User: I want to learn what makes a minibinder better against the small ribosomal subunit protein uS5c, one swap at a time. Here are the two chains.
Target, uS5c: MSDTTNEKKDKVKRFKKKKSFSSSYWLEKIVEIKRVTKVVKGGKNLSFRALVIIGNEKKGYVGVGMGKAKDVASAVKKGLLNAKKNLISVPLTQSSTIPYSTDAKFGASKVLIKPASAGSGLISGSSSRIVLELAGVKNIVTKQLGSKNRLNNARATVLALKKLQDPDRILLNRF
Starting binder, 66 residues: PSEEELEELLEEFKEKLEEEGFSEENQKELIKEFKKFQEIVKDMEDEEIAKNLLYQMMEFLIKLAQ

Structure prediction before any mutation:
Amino acid sequence: MSDTTNEKKDKVKRFKKKKSFSSSYWLEKIVEIKRVTKVVKGGKNLSFRALVIIGNEKKGYVGVGMGKAKDVASAVKKGLLNAKKNLISVPLTQSSTIPYSTDAKFGASKVLIKPASAGSGLISGSSSRIVLELAGVKNIVTKQLGSKNRLNNARATVLALKKLQDPDRILLNRF
Amino acid sequence: PSEEELEELLEEFKEKLEEEGFSEENQKELIKEFKKFQEIVKDMEDEEIAKNLLYQMMEFLIKLAQ
């Protein structure tokens, strides 16, 4: 009937908070900013659209975000927040590649991704390359089929990566 | 980033705007937008990420104005 040891746990929590904020392997990239004009009754409605990709190559995290706002700075801020909410984890092998081939579609865009051996490099184009670079993929081959839309290709690449499962989890998922 | 680094980046941006030959009104609008973005990113935990985003914003603001 002694609960007098909570004071030490509180001190450990405070120390962990102080240490955990200082290490960052995050990278954030603005891929595209476009003006968006909508004609409505009463005039034009001007805004900006920002495509943002964030990632952490040490942990294999990546996210694609899009933001809309009346000014550029706010659009990018919303894109950054949106990308953080959409983060996924990519199960990378020891050779910094994906465990198996997959594909995905988003809109009219389709992306195929395939593992590659160490030293092969990152063979990918446009926004798909940025997604893979920020996720920490160093050896991969991709093909972009269909639309060249940067947002849709980035989202298709993330969907293809999201399909990937850790090989250990594949055995567990059979049941 | 430090306030000194932010001032250096702002001056670098102003020099690029003069080289591009934008009107004085366009330059004022672009500088206002860049300062707004500086305020957004200076609160970020990682100063290296914030500085990188500021360079990226410079390039995009110039492209948008062209």
């Amino acid at each position: 009937m002694s609960d007098t040891t909570n004071e030490k746990k509180d001190k450990v929590k405070r120390f962990k908070k102080k240490k955990s904020f200082s290490s960052s392997y995050w990278l954030e990239k603005i891929v595209e900013i476009k003006r968006v004009t909508k004609v409505v009754k009463g005039g034009k409605n001007l805004s900006f659209r920002a495509l943002v990709i964030i990632g952490n190559e040490k942990k294999g995290y990546v996210g694609v975000g899009m933001g809309k706002a009346k000014d550029v700075a706010s659009a990018v801020k919303k894109g950054l927040l949106n990308a953080k909410k959409n983060l996924i984890s990519v199960p990378l092998t020891q050779s910094s590649t994906i465990p198996y081939s997959t594909d995905a579609k988003f809109g009219a865009s389709k992306v195929l991704i395939k593992p590659a051996s160490a030293g092969s490099g990152l063979i990918s184009g446009s926004s798909s390359r940025i997604v893979l670079e920020l996720a920490g993929v160093k050896n991969i081959v991709t093909k972009q089929l269909g639309s060249k839309n940067r947002l849709n290709n980035a989202r298709a690449t993330v969907l293809a990566l999201k399909k990937l499962q850790d090989p250990d989890r594949i055995l567990l998922n059979r049941f | 980033p430090s306030e000194e680094e932010l001032e250096e980046l702002l001056e670098e941006f102003k020099e690029k705007l003069e080289e591009e030959g934008f009107s004085e009104e366009n330059q004022k609008e672009l500088i206002k937008e860049f300062k707004k973005f500086q305020e957004i990113v200076k609160d970020m935990e990682d100063e290296e990420i914030a500085k990188n985003l500021l360079y990226q914003m410079m390039e995009f603001l110039i492209k948008l104005a062209q």
Where do they meet?

Expert: Helices 2 and 3 of the binder, and the loop between them, cover two neighbouring parts of the target. One is a strand region, Glu28 to Arg35, with Trp26 and Phe48 nearby. The other is a helix from Val72 to Leu80, with Asp71 just before it. The surface mixes greasy patches with charges: Glu28 and Asp71 are negative, while Lys77 and Arg35 are positive. The structures and the binding effects discussed here are all computed estimates, and only experiments could confirm them.

User: Start with helix 3 of the binder. What does I49M do?

Expert: I49M lowers predicted affinity, so Ile49 stays. Ile49 rests against the target's Trp26 and Glu28, and Met49 touches the same two residues. The contact list therefore doesn't explain the loss. Perhaps the longer, more flexible Met fills the spot less well.

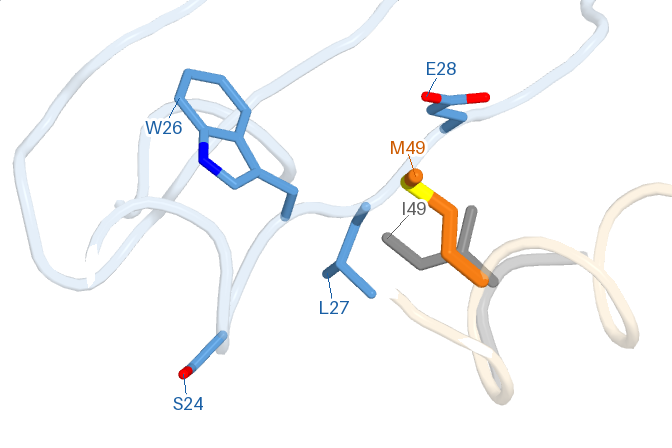
Close-up of I49M near the target's Ser24, Trp26, Leu27 and Glu28, with the old side chain gray, the new one orange and the target's residues blue. Only one of the repeated predictions is pictured each time, with dashes for its possible hydrogen bonds; only those that persist from model to model count as bonds in the text.

User: Further along that helix, what about L61K?

Expert: With L61K, the modelled interaction gets much weaker, and the swap is dropped. In the parent sequence, Leu61 sits on the target's Val72, one greasy side chain against another. With Lys61 the model finds no placement it trusts, so no new contacts can be read. A likely reason is that a charged side chain is a poor partner for Val72.

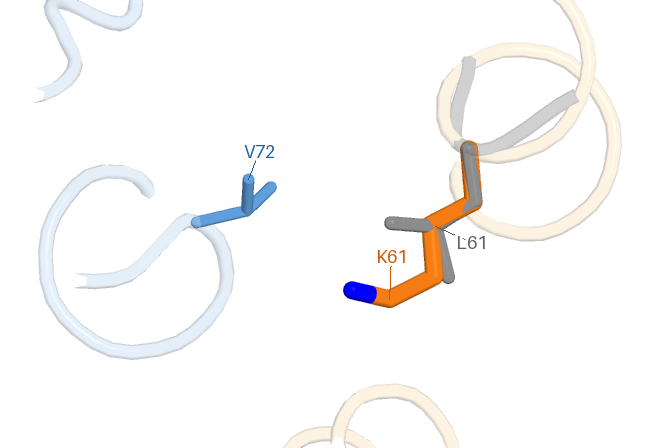
Close-up of L61K, laid onto the earlier design's pose, beside the target's Val72.

User: Now a design with three swaps on helix 3: N52L + L53E + L61F.

Expert: This one ranks far lower than the parent sequence, which stays unchanged. Asn52 makes only slight contact with the target's Glu28, Leu53 lies against Glu28 and Ile30, and Leu61 covers Val72. The triple variant has no reliable pose. L53E may contribute, since it brings a negative charge towards Glu28, but the three swaps can't be separated.

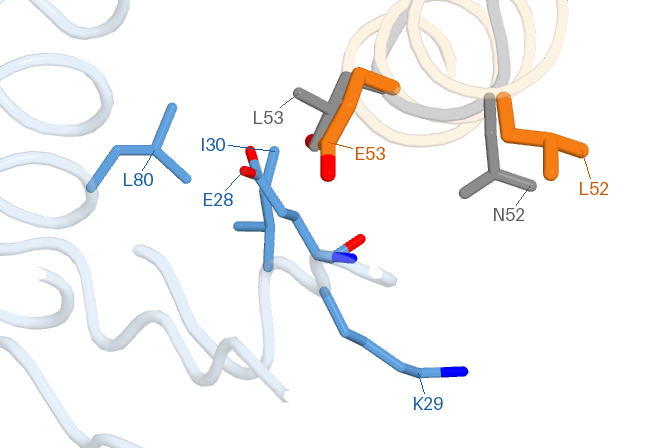
Close-up of N52L and L53E, laid onto the earlier design's pose, near the target's Glu28, Lys29, Ile30 and Leu80.

User: And K51R, also on helix 3?

Expert: Predicted affinity increases with K51R, and Arg51 joins the parent sequence. Neither Lys51 nor Arg51 keeps a lasting contact with the target, and both are positively charged. The contacts leave the gain unexplained.

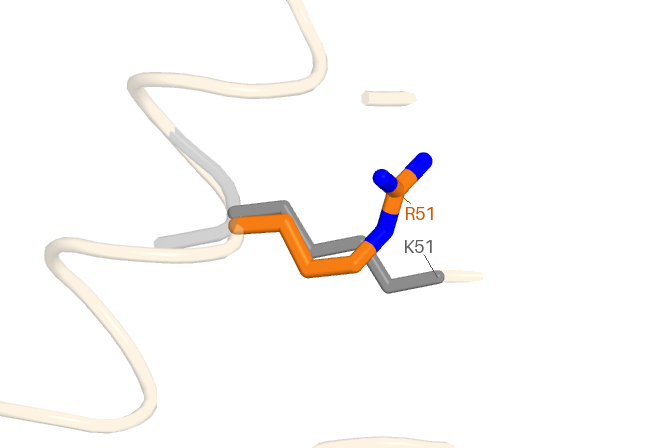
Close-up of K51R, with the old binder laid onto the new pose and no target residue close enough to be drawn.

User: What happens at Leu53 with L53P?

Expert: L53P brings a large drop in predicted affinity and is not kept. Leu53 packs against the target's Glu28 and Ile30 from the middle of a helix. Proline tends to break helices, so the swap probably disturbs the binder's own shape as well as removing Leu's greasy contact. The model no longer gives a dependable pose.

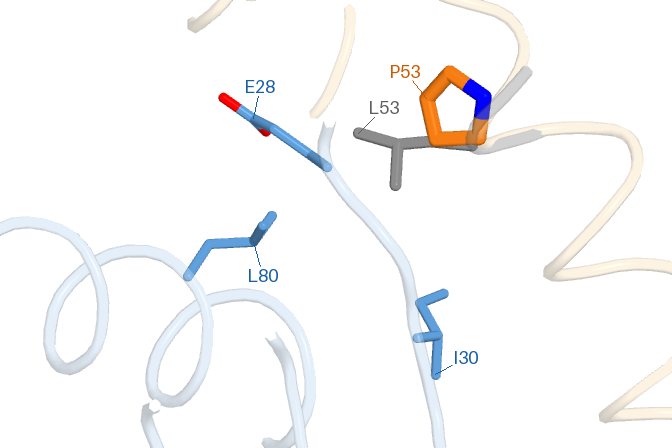
Close-up of L53P, laid onto the earlier design's pose, near the target's Glu28, Ile30 and Leu80.

User: In the loop between helices 2 and 3, try D46E.

Expert: The modelled interaction gets far weaker, so Asp46 remains. Asp46 only grazes the target's Ser20 and Ser24, and Glu46 holds no stable contact at all. Further away, the binder's Leu64 also loses its packing on the target's Arg35. The charge is unchanged, so the extra length of Glu is the likelier problem, though such light contacts don't fully account for so large a drop.

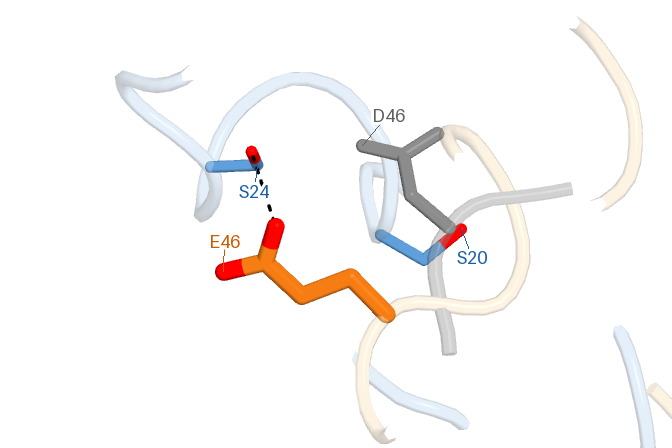
Close-up of D46E near the target's Ser20 and Ser24.

User: Next is a design that changes three greasy positions: F37W + L61V + L64W.

Expert: It ranks far below the parent sequence, and none of the three swaps is carried forward. Phe37 packs on the target's Ala73 and Val76, and Leu61 on Val72. Leu64 reaches Ile33, Arg35, Phe48 and Val72, while its backbone hydrogen-bonds to Arg35. The variant has no pose the model is sure of. All three new side chains are still greasy, so size may be the trouble, but no single swap can be blamed.

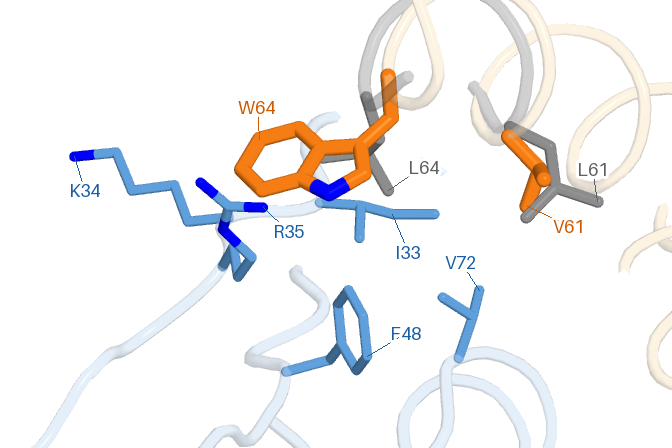
Close-up of L61V and L64W near the target's Ile33, Lys34, Arg35, Phe48 and Val72.

User: On helix 2, what does K36E do?

Expert: K36E sharply reduces predicted affinity, and Lys36 stays. Lys36 forms a salt bridge with the target's Asp71. Glu36 would set a negative charge near another negative charge, which probably turns attraction into repulsion. Here too, the predicted pose can't be relied on.

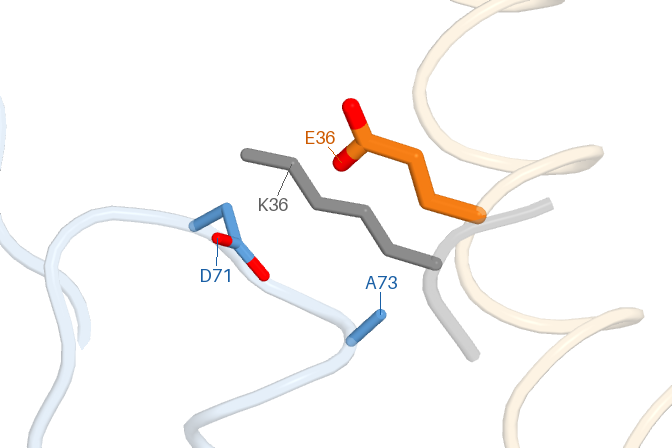
Close-up of K36E near the target's Asp71 and Ala73.

User: Back in the loop, M44R.

Expert: This design ranks higher, and Arg44 enters the parent sequence. Met44 hardly meets the target's Glu28, whereas Arg44 forms a salt bridge with it. Arg44 also comes near the target's Lys84, a like charge that should count against it. The pairing with Glu28 plausibly outweighs that cost.

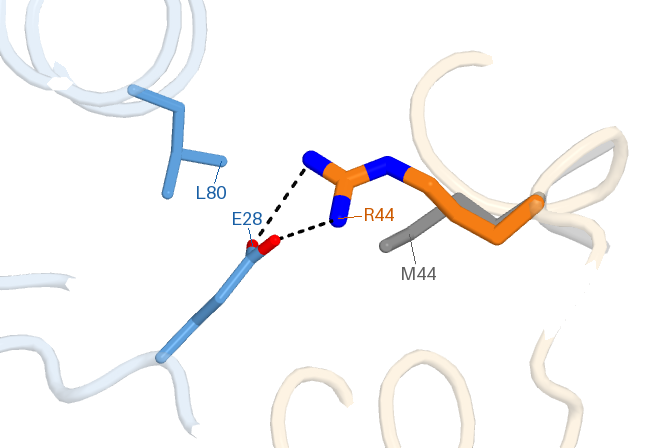
Close-up of M44R near the target's Glu28 and Leu80.

User: Then E59D, on helix 3.

Expert: E59D leaves predicted affinity about where it was, so the parent sequence keeps Glu59. Neither side chain holds a contact with the target, and both are negative, which fits the flat result.

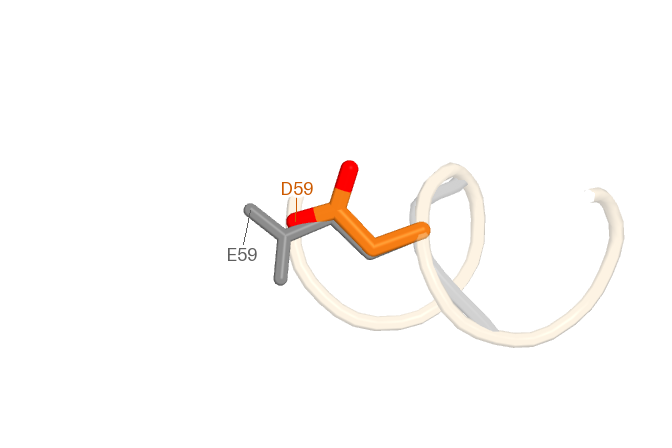
Close-up of E59D, with the old binder laid onto the new pose and no target residue close enough to be drawn.

User: Another triple: P1M + E7R + F60Q.

Expert: The modelled interaction gets stronger, and all three swaps are carried forward. Positions 1 and 7 have no steady target contact before or after. Phe60 packs along the target's Ile30, Val31, Glu32 and Ile33. Gln60 touches only Ile30 and Ile33, but its side chain hydrogen-bonds to the backbone of both. Those polar bonds may make up for the lost greasy contact, though the gain belongs to the trio as a whole.

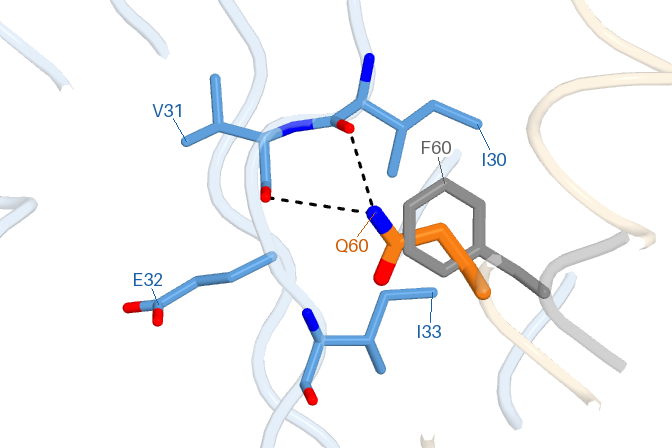
Close-up of F60Q near the target's Ile30, Val31, Glu32 and Ile33.

User: What about E33L on helix 2? Glu33 sits close to Asp71, after all.

Expert: E33L ranks lower than the parent sequence, so Glu33 stays. Glu33 does lie near a like charge, but its side chain also hydrogen-bonds to the backbone of the target's Val72 and Ala73. Leu33 can't form those bonds and only brushes Asp71 and Ala73. Losing them probably costs more than easing the repulsion gains.

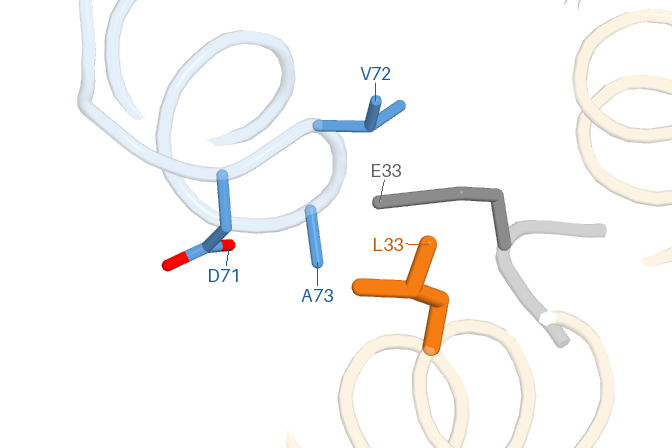
Close-up of E33L near the target's Asp71, Val72 and Ala73.

User: Now F37V + D46H + Q60F, which puts Phe back at position 60.

Expert: Predicted affinity falls steeply, and the parent sequence is unchanged. Val37 keeps Ala73 but loses Val76. His46 moves from the target's Ser24 to Tyr25. Phe60 regains its wider greasy contact but gives up Gln60's hydrogen bonds. The whole pose shifts too: Met57 leaves Val72 for Ile30 and Ile33, and Glu33 no longer packs on Val72. With so much moving at once, the cause can't be pinned to one swap.

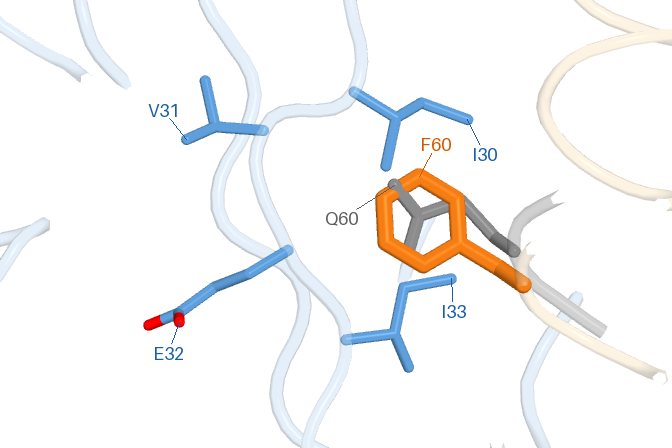
Close-up of Q60F near the target's Ile30, Val31, Glu32 and Ile33.

User: And M57Q, on helix 3?

Expert: M57Q makes the modelled interaction much weaker, and Met57 is retained. Met57 packs on the target's Val72 and Val76. Gln57 only skims those two, along with Ile30, Ile33 and Ala73, and Glu33 loses its packing on Asp71. A polar side chain is probably a poor match for such greasy surroundings.

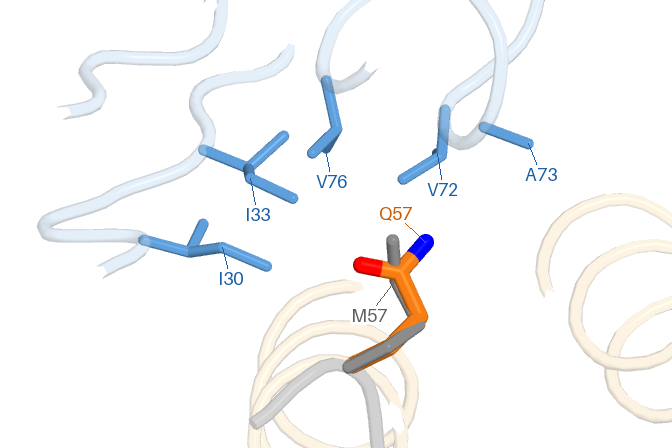
Close-up of M57Q near the target's Ile30, Ile33, Val72, Ala73 and Val76.

User: Position 53 again, this time L53R.

Expert: L53R ranks far lower, and Leu53 stays. Arg53 might have been expected to pair with the target's Glu28, yet the model offers no trustworthy pose. Leu53 also packs on Ile30, and a charged side chain probably suits that greasy neighbour badly.

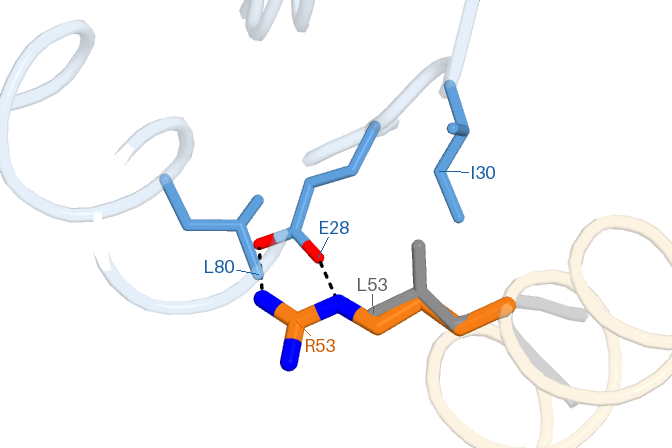
Close-up of L53R near the target's Glu28, Ile30 and Leu80.

User: And L61K once more, now on the updated parent sequence?

Expert: Predicted affinity again decreases by a wide margin, and Leu61 stays. This time the pose is readable: Lys61 still packs on the target's Val72, while Glu33 loses its own packing there. Touching Val72 is evidently not enough, and Lys's charge is the likely drawback.

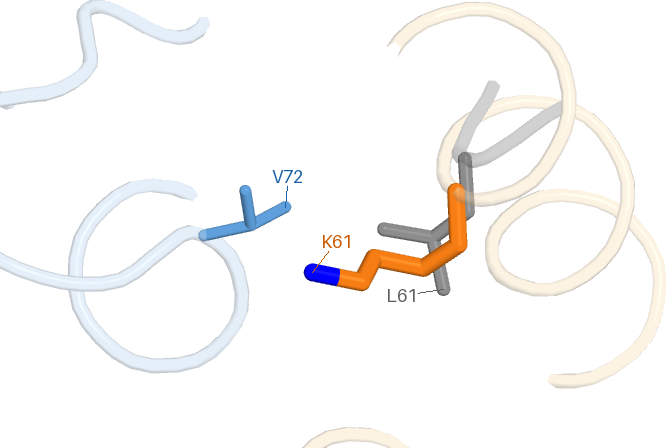
Close-up of L61K beside the target's Val72.

User: So which sequence comes out on top?

Expert: The best is the starting binder with K51R, M44R, P1M, E7R and F60Q, and it ranks far higher than the start in predicted affinity.
Final binder: MSEEELRELLEEFKEKLEEEGFSEENQKELIKEFKKFQEIVKDREDEEIARNLLYQMMEQLIKLAQ

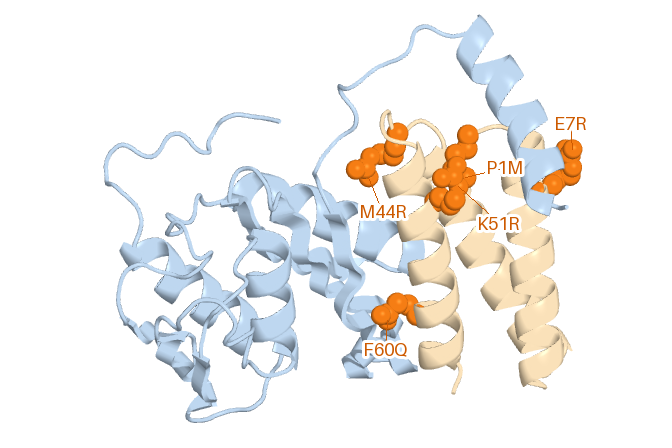
The whole final complex, with the target pale blue, the binder pale orange and the side chains that differ from the start shown as orange spheres.

User: What does this target want from a binder?

Expert: The predictions favor a greasy core on helix 3. Leu53 faces Glu28 and Ile30, Met57 faces Val72 and Val76, and Leu61 faces Val72. Polar or charged single swaps at these positions all rank far lower, as does proline at 53. Ile49 is preferred over Met. Phe37 and Leu64 also look worth keeping, but their replacements were only tried alongside other swaps.

Around that core, charge should match the target. The predictions favor a positive side chain at 36 for Asp71 and Arg at 44 for Glu28, and they speak against a negative one at 36. Glu33 is the exception: it earns its place near Asp71 through hydrogen bonds to the target's backbone. Gln60 may work in a similar way, though it was never tested alone. Asp46 is best left as it is, even though its contacts are light.

Arg51 is favored too, for no visible reason, so contacts alone don't tell the whole story.